Side-chain preferences of a minibinder against a Paenibacillus DinB family protein

The surface that the binder covers on its target, a DinB family protein from Paenibacillus, is a largely nonpolar helical face bordered by loops. One loop presents a phenylalanine and an arginine, and another a pair of serines. All structures and binding outcomes described here are computed predictions, not experimental measurements.

The target sequence is: MGEIIFSQLEFVRSQTLKMVSALSEEQASIVPSGFRNHILWNLGHIALVHDAFAFQLTGRPSMIHVQYKDFFANGTSPENWTGDAPRLAEIIEILQQQPKQIVSQLSGKLEESVSKPYKTSSGFTLDSVEGFLNFSLYHEGMHFSVIKIYKHLIQS

The starting binder, 87 residues long, is: GLRATATVKFDPKDFDLDEPLVVTAELKDGKVKARGPFADDDKGNLLAATATFDEAKGEFTITATRFNLDAPDPLKPTSVTVKAKPQ

Predicted complex (target, then binder):
């Protein structure tokens, strides 16, 4: 009943990873003209938001370094970073492991309600583990499209 | 060196936004940049802004661009261009 969501999360993540598999650290760090961030930021943001929705907002410990918020949260950008941001290889490794971590901790728990529902900026309310994971599919898809556009722009 | 700034508000209807897109252009040390707080929204917008400066006329040309992530061809953006005098 709820197990298809895990296969969907794995599929979406595999597509994200495939799309960036040939990129260098330098390519992923190019801010396309007129934009505020780059491919590496978007990959870190996917990792950060998925960790928050799967674990933190469902009452579980984060599985990523606490500094990810400083670099990849909404409102951050590479031009304002202080210190050394996580490198592409580290972010890729986290992205590779997240689907397994999610299945390991959340299999059988999809109908579990959360104590503090989350309202998205569009007004949709998330109040269960399954709801948070389902929205994470949409969220990753949106940033997948941003990364795809950025790849096109930096290759021109 | 010559230093100039201008801030413009783009009509949110041009970009399917709820609030005006505010862009600040700056000329500093011979370089021109366009920046803004780009609103996050769930409408599939990816926004960018660029600017140039005409030293003879003393004015910016500022372009805001929207990629519609939900469009059949998200690689075809929409752009709006305005001219603005320094503040």
């Amino acid at each position: 009943m709820g197990e298809i969501i895990f296969s969907q999360l794995e599929f979406v993540r595999s597509q994200t990873l495939k799309m960036v598999s040939a990129l260098s650290e330098e390519q992923a760090s190019i801010v396309p003209s007129g934009f505020r961030n780059h491919i590496l930021w978007n990959l870190g943001h996917i990792a950060l938001v998925h960790d928050a929705f799967a674990f933190q907002l469902t009452g579980r410990p984060s599985m990523i370094h606490v500094q990810y918020k400083d670099f990849f949260a909404n409102g951050t950008s590479p031009e304002n970073w202080t210190g050394d941001a996580p490198r592409l290889a580290e972010i890729i490794e986290i992205l590779q492991q997240q689907p397994k971590q999610i299945v390991s901790q959340l299999s059988g728990k999809l109908e579990e309600s959360v104590s503090k529902p989350y309202k998205t900026s569009s007004g949709f309310t998330l109040d269960s583990v399954e709801g948070f994971l389902n929205f994470s599919l949409y969220h990753e898809g949106m940033h997948f499209s941003v990364i795809k556009i950025y790849k096109h722009l930096i290759q021109s | 060196g010559l230093r100039a700034t201008a801030t413009v508000k783009f009509d949110p209807k041009d970009f399917d936004l709820d609030e005006p897109l505010v862009v600040t252009a700056e000329l500093k040390d011979g370089k021109v940049k366009a920046r803004g707080p780009f609103a996050d929204d769930d409408k599939g917008n990816l926004l960018a802004a660029t600017a140039t400066f005409d030293e003879a006329k003393g004015e910016f040309t500022i372009t805001a661009t929207r990629f519609n992530l939900d469009a059949p061809d998200p690689l075809k953006p929409t752009s709006v261009t305005v001219k603005a005098k320094p503040q």

Each variant is made from the current lead, the best design up to that point, and compared with it. Residues belong to the binder unless marked as the target's.

With aspartate in place of Leu46 and phenylalanine in place of Leu69, predicted affinity decreases. In the starting design, Leu46 extends from the fourth strand onto target Phe35, Val146, Ile149 and Tyr150, while the loop residue Leu69 lies against target Ser145 and Val146. The variant cannot be placed reliably on the target. Burying a carboxylate among nonpolar groups is a likely cost, although the two mutations are not separated.

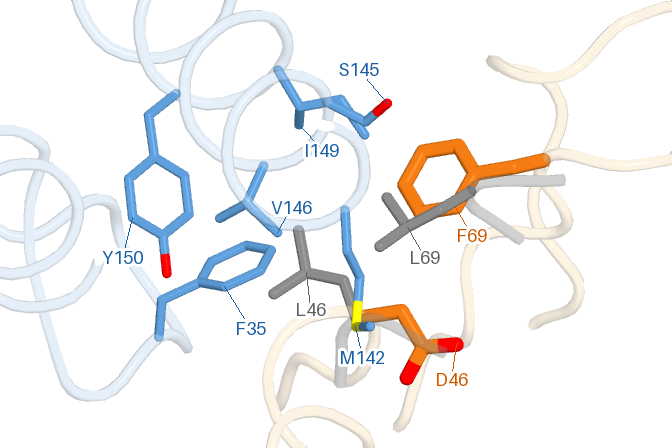
Aspartate in place of Leu46 and phenylalanine in place of Leu69 near target Phe35, Val146 and Ile149, with old side chains gray, new ones orange and target residues blue. Each close-up shows one of several predicted models, with close polar atoms joined by dashes; the discussion ignores those that don't recur across predictions.

Per the model, proline in place of Leu46, phenylalanine in place of Leu47 and valine in place of Leu75 together probably lower affinity. Leu47 only grazes target Phe35, and Leu75 reaches target Ile149 from a loop. No dependable complex emerges. Proline lacks an amide hydrogen and may distort the strand, but the other mutations could contribute.

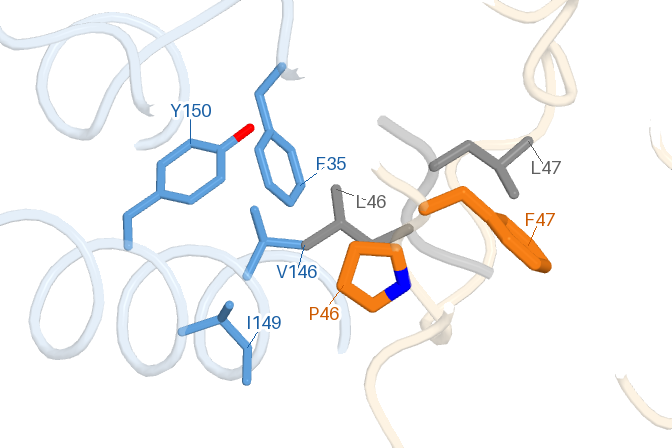
Proline in place of Leu46 and phenylalanine in place of Leu47, with target Phe35, Val146, Ile149 and Tyr150.

With leucine in place of Asp70, the binder is predicted to bind more avidly. The aspartate, in a loop, has no lasting partner, whereas leucine settles against target Tyr138. Leu69 also gains contact with target Met142, and Asp42 a hydrogen bond to target Thr120. A broader nonpolar interface plausibly explains the gain, and this variant becomes the current lead.

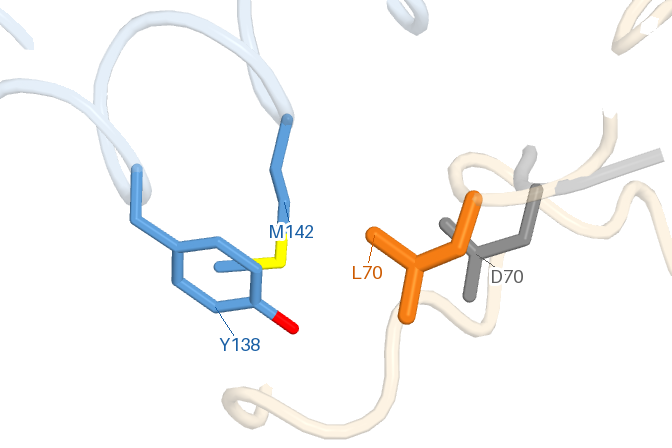
Leucine in place of Asp70, with target Tyr138 and Met142.

Benchmarked against the current lead, the variant with glutamate in place of Phe67 ranks far lower for predicted binding. Phe67, on the fifth strand, spans target Phe35 and Ile149, and the variant has no reliable bound arrangement. A charged group would presumably shed water here without finding a compensating partner.

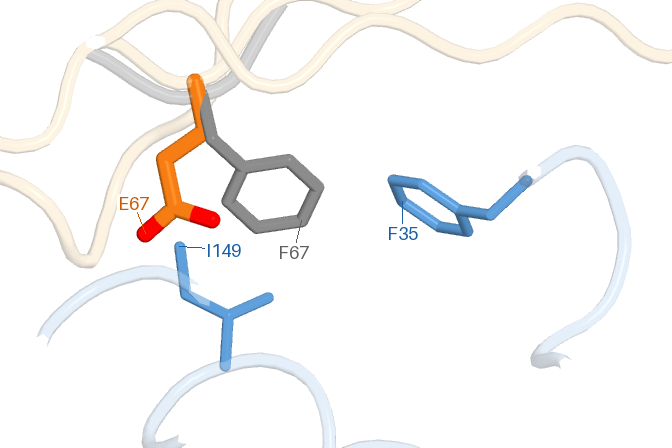
Glutamate in place of Phe67, laid onto the earlier design's pose, with target Phe35 and Ile149.

For modelled binding, valine in place of Phe67 is strongly detrimental. Again the binder's placement is uncertain. Valine is nonpolar but short, which suggests that reaching target Phe35 and Ile149 takes the size or flat face of a ring.

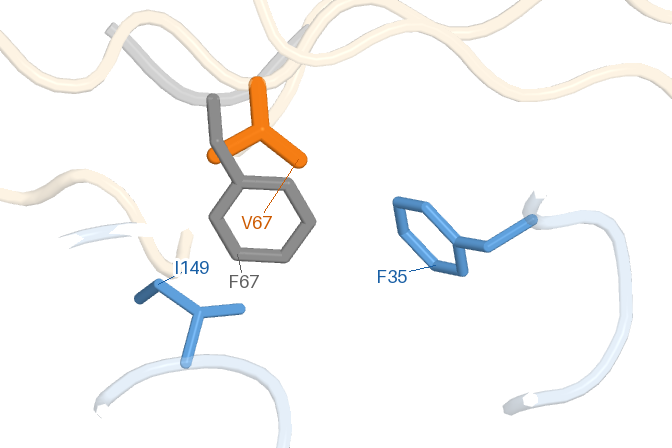
Valine in place of Phe67, with target Phe35 and Ile149.

With tyrosine in place of Phe67, computed affinity increases. The ring still meets target Phe35 and Ile149, so its own contacts do not explain the improvement. Elsewhere, Asp40 gains a hydrogen bond to target Ser121, and Asp41 both touches and hydrogen-bonds to target His45. Tyr67 is carried forward.

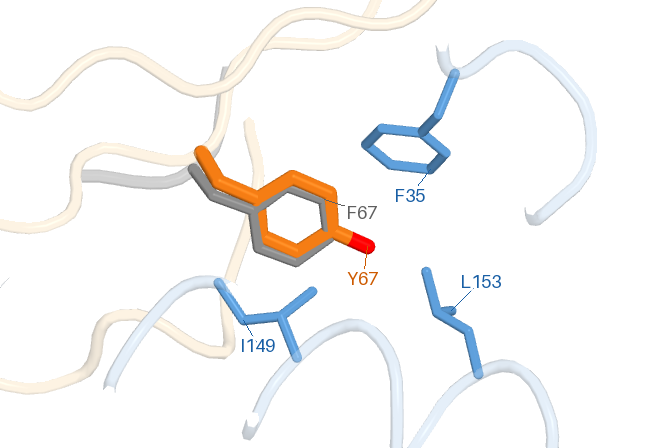
Tyrosine in place of Phe67, with target Phe35, Ile149 and Leu153.

The model indicates that alanine in place of Leu47, arginine in place of Ala48 and valine in place of Leu70 probably lower affinity. Arginine keeps the contacts of Ala48 with target Gly34 and Phe35 and adds a hydrogen bond to the backbone of target Ser33, while valine still touches target Tyr138. Asp41 exchanges packing against target His143 for a hydrogen bond to target Asn74. These contacts offer no clear cause for the loss.

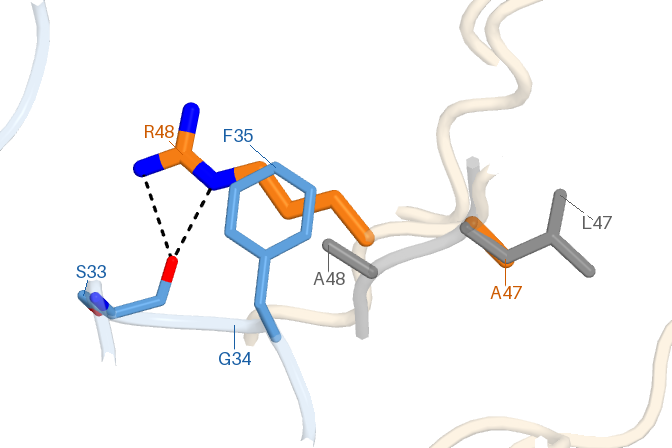
Arginine in place of Ala48 and alanine in place of Leu47, with target Ser33, Gly34 and Phe35.

With glutamine in place of Asp41, the binder is expected to bind much as before. The aspartate, in a loop, hydrogen-bonds to target His45, His139 and His143, whereas glutamine simply rests against the last of these. Neighbouring Asp42 loses its bonds to target Ser121 but gains one to target His139. The lead is unchanged.

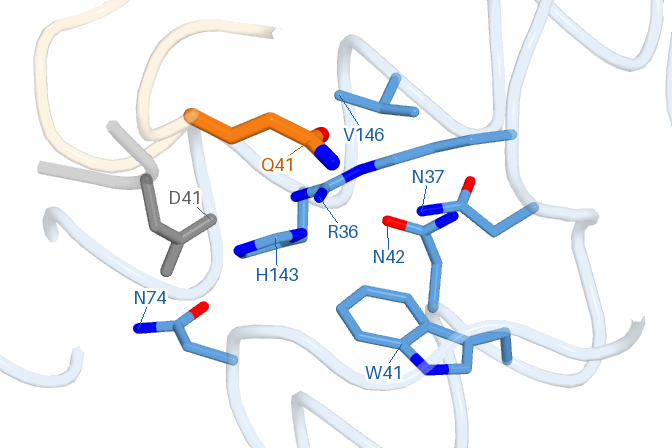
Glutamine in place of Asp41, with target Arg36, Asn74, His143 and Val146.

Set against the current lead, the variant with histidine in place of Asp41 ranks about equally for predicted binding. It too keeps only the packing against target His143. Leu70 gains target Met142, while Asp42 loses bonds to the backbone of target Ser121 and Ser122. Histidine is not retained, but both substitutions imply that the hydrogen bonds of Asp41 bring little net benefit.

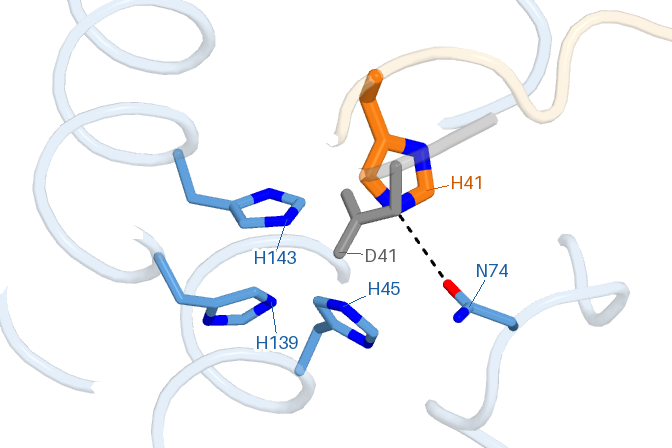
Histidine in place of Asp41, with target His45, Asn74, His139 and His143.

For predicted binding, isoleucine in place of Asp41 together with glutamate in place of Asp42 is beneficial. Isoleucine trades the histidine hydrogen bonds for packing against target Met142, His143 and Val146. Glutamate, one methylene longer than aspartate, keeps hold of target Ser121, Ser122 and Phe135, adds a hydrogen bond to target Thr120, and bonds through its backbone to target Tyr138. Leu70 shifts from target Tyr138 to Met142, and Leu69 leaves target Val146. Either nonpolar burial or longer polar reach could account for the gain, and both mutations enter the lead.

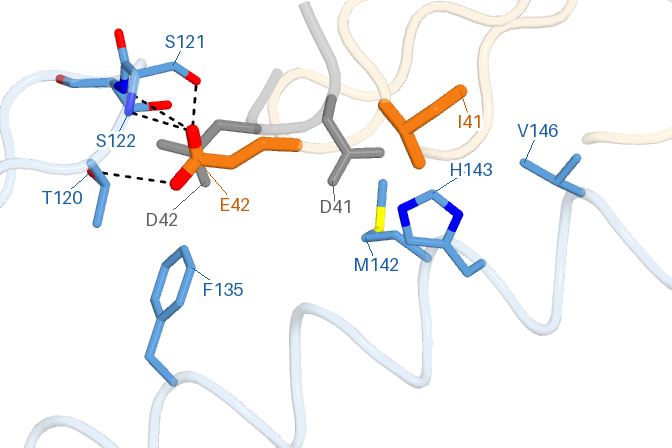
Isoleucine in place of Asp41 and glutamate in place of Asp42, with target Thr120, Ser121, Ser122, Met142, His143 and Val146.

With aspartate in place of both Phe38 and Ala39, modelled affinity is maintained. Phe38 lies in a loop against target Arg36, Gly75, Thr76 and Ser77. Its replacement forms a salt bridge with that arginine, perhaps offsetting the lost packing, while position 39 has no persistent contact in either form. The pair is not kept.

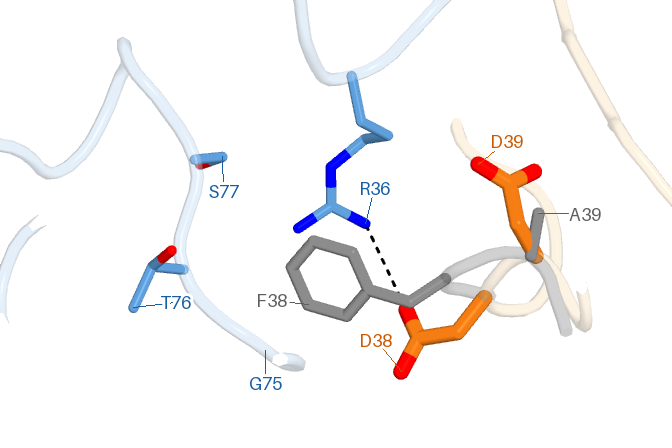
Aspartate in place of Phe38 and Ala39, with target Arg36, Gly75, Thr76 and Ser77.

Per the model, asparagine in place of Phe38, aspartate in place of Ala39 and phenylalanine in place of Leu47 probably boost affinity. Asn38 hydrogen-bonds to target Arg36, which Asp39 just brushes, and Phe47 remains as peripheral as the leucine. Leu75 gains contact with target Lys148, while Arg35 loses its salt bridge to target Glu79. Polar groups may suit the target's arginine, but no mutation is tested alone. All three are carried forward.

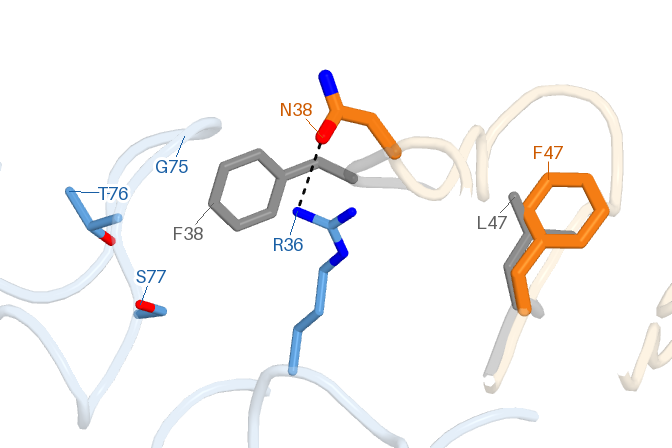
Asparagine in place of Phe38 and phenylalanine in place of Leu47, with target Arg36, Gly75, Thr76 and Ser77.

With aspartate in place of Glu42, phenylalanine in place of Tyr67 and glycine in place of Pro72, the modelled binder may well bind less avidly. The shorter acid loses the hydrogen bonds to target Thr120, Ser121 and Ser122. Position 67 keeps its partners, and loop position 72 has no steady partner before or after. Reduced reach is a plausible cause, though removing the tyrosine hydroxyl or loosening the loop may also matter.

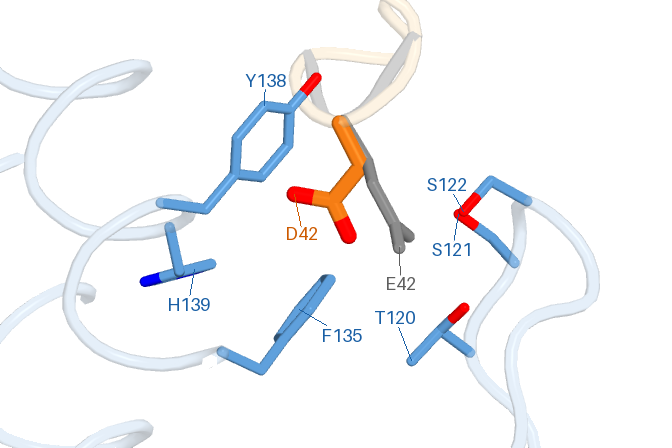
Aspartate in place of Glu42, with target Thr120, Ser121, Ser122, Phe135 and Tyr138.

Compared with the current lead, the variant with valine in place of Glu42 ranks lower for computed binding. Valine sustains none of the glutamate's contacts. Ile41 also parts from target Met142 and His143, and Asn38 loses its bond to target Arg36. This single mutation suggests that Glu42 anchors the surrounding loop.

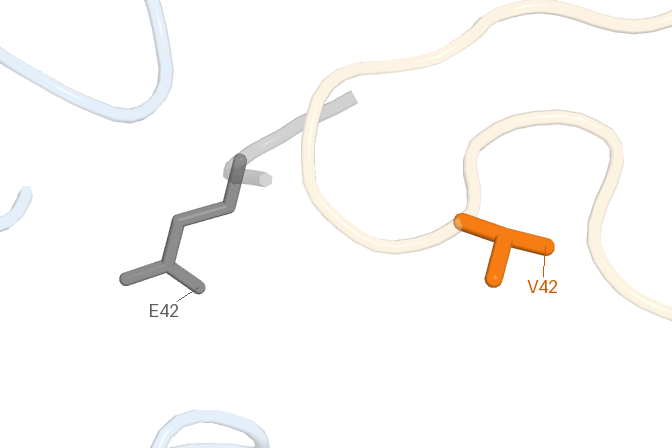
Valine in place of Glu42, with the old binder laid onto the new pose and no target residue near enough to draw.

For predicted binding, isoleucine in place of Thr50 with phenylalanine in place of Leu75 is neutral. Strand position 50 only skims target Ser33 and Gly34 in either form, and phenylalanine meets target Lys148 and Ile149 just as leucine does. The added bulk finds no new partners, and the lead stands.

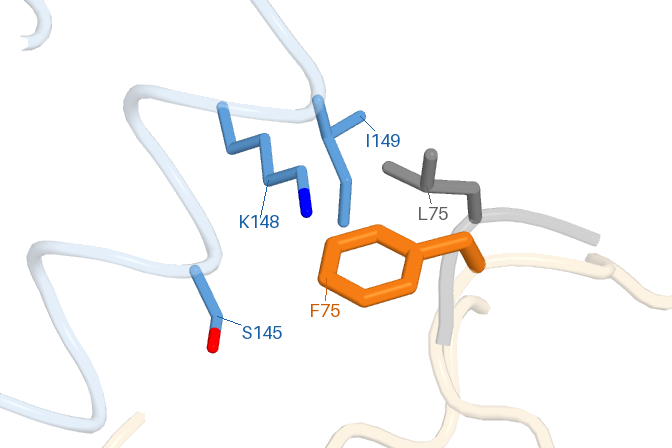
Phenylalanine in place of Leu75, with target Ser145, Lys148 and Ile149.

With tyrosine in place of Pro37, serine in place of Asp40 and glutamine in place of Phe47, predicted affinity decreases. The backbone at position 37 and the neighbouring Asn38 both lose their hydrogen bonds to target Arg36. Ser40 gives up a marginal contact with target Ser121, and Gln47 remains at the fringe of target Phe35. Proline may hold the loop in shape for the arginine, although its effect is not isolated.

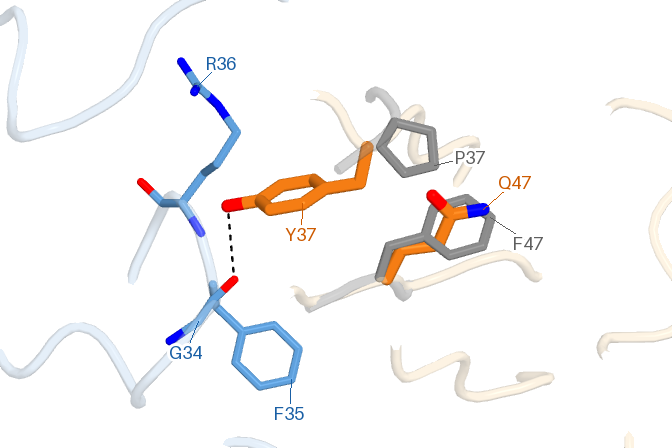
Tyrosine in place of Pro37 and glutamine in place of Phe47, with target Gly34, Phe35 and Arg36.

The best design overall carries Asn38, Asp39, Ile41, Glu42, Phe47, Tyr67 and Leu70. It ranks far above the starting binder for predicted binding, and its interface is modelled with confidence.

Its sequence is: GLRATATVKFDPKDFDLDEPLVVTAELKDGKVKARGPNDDIEKGNLFAATATFDEAKGEFTITATRYNLLAPDPLKPTSVTVKAKPQ

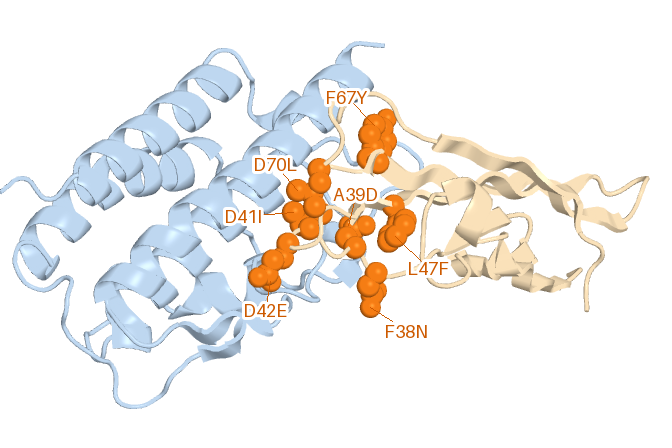
The final complex, with the target pale blue, the binder pale orange and side chains that differ from the start as orange spheres.

The predictions favor a nonpolar centre over target Phe35, Val146 and Ile149, built from leucine at position 46 and an aromatic ring at 67, preferably tyrosine. Ile41, Leu69 and Leu70 extend this cover to target Met142, and position 75 appears to accept leucine or phenylalanine. Alongside, Ala48 fits against target Gly34 and Phe35, and the backbone of Ala49 pairs with that glycine.

At the edges, the predictions favor hydrogen bonding: glutamate at 42 for target Thr120, Ser121 and Ser122, and Asn38 with the backbone of Gly36 and Pro37 for target Arg36. The salt bridge from Arg35 to target Glu79 seems dispensable, since the best design lacks it and several lower-ranked variants regain it. The changes to avoid are a small or acidic residue at 67, valine at 42 and, on the less direct evidence of combined mutations, aspartate or proline at 46.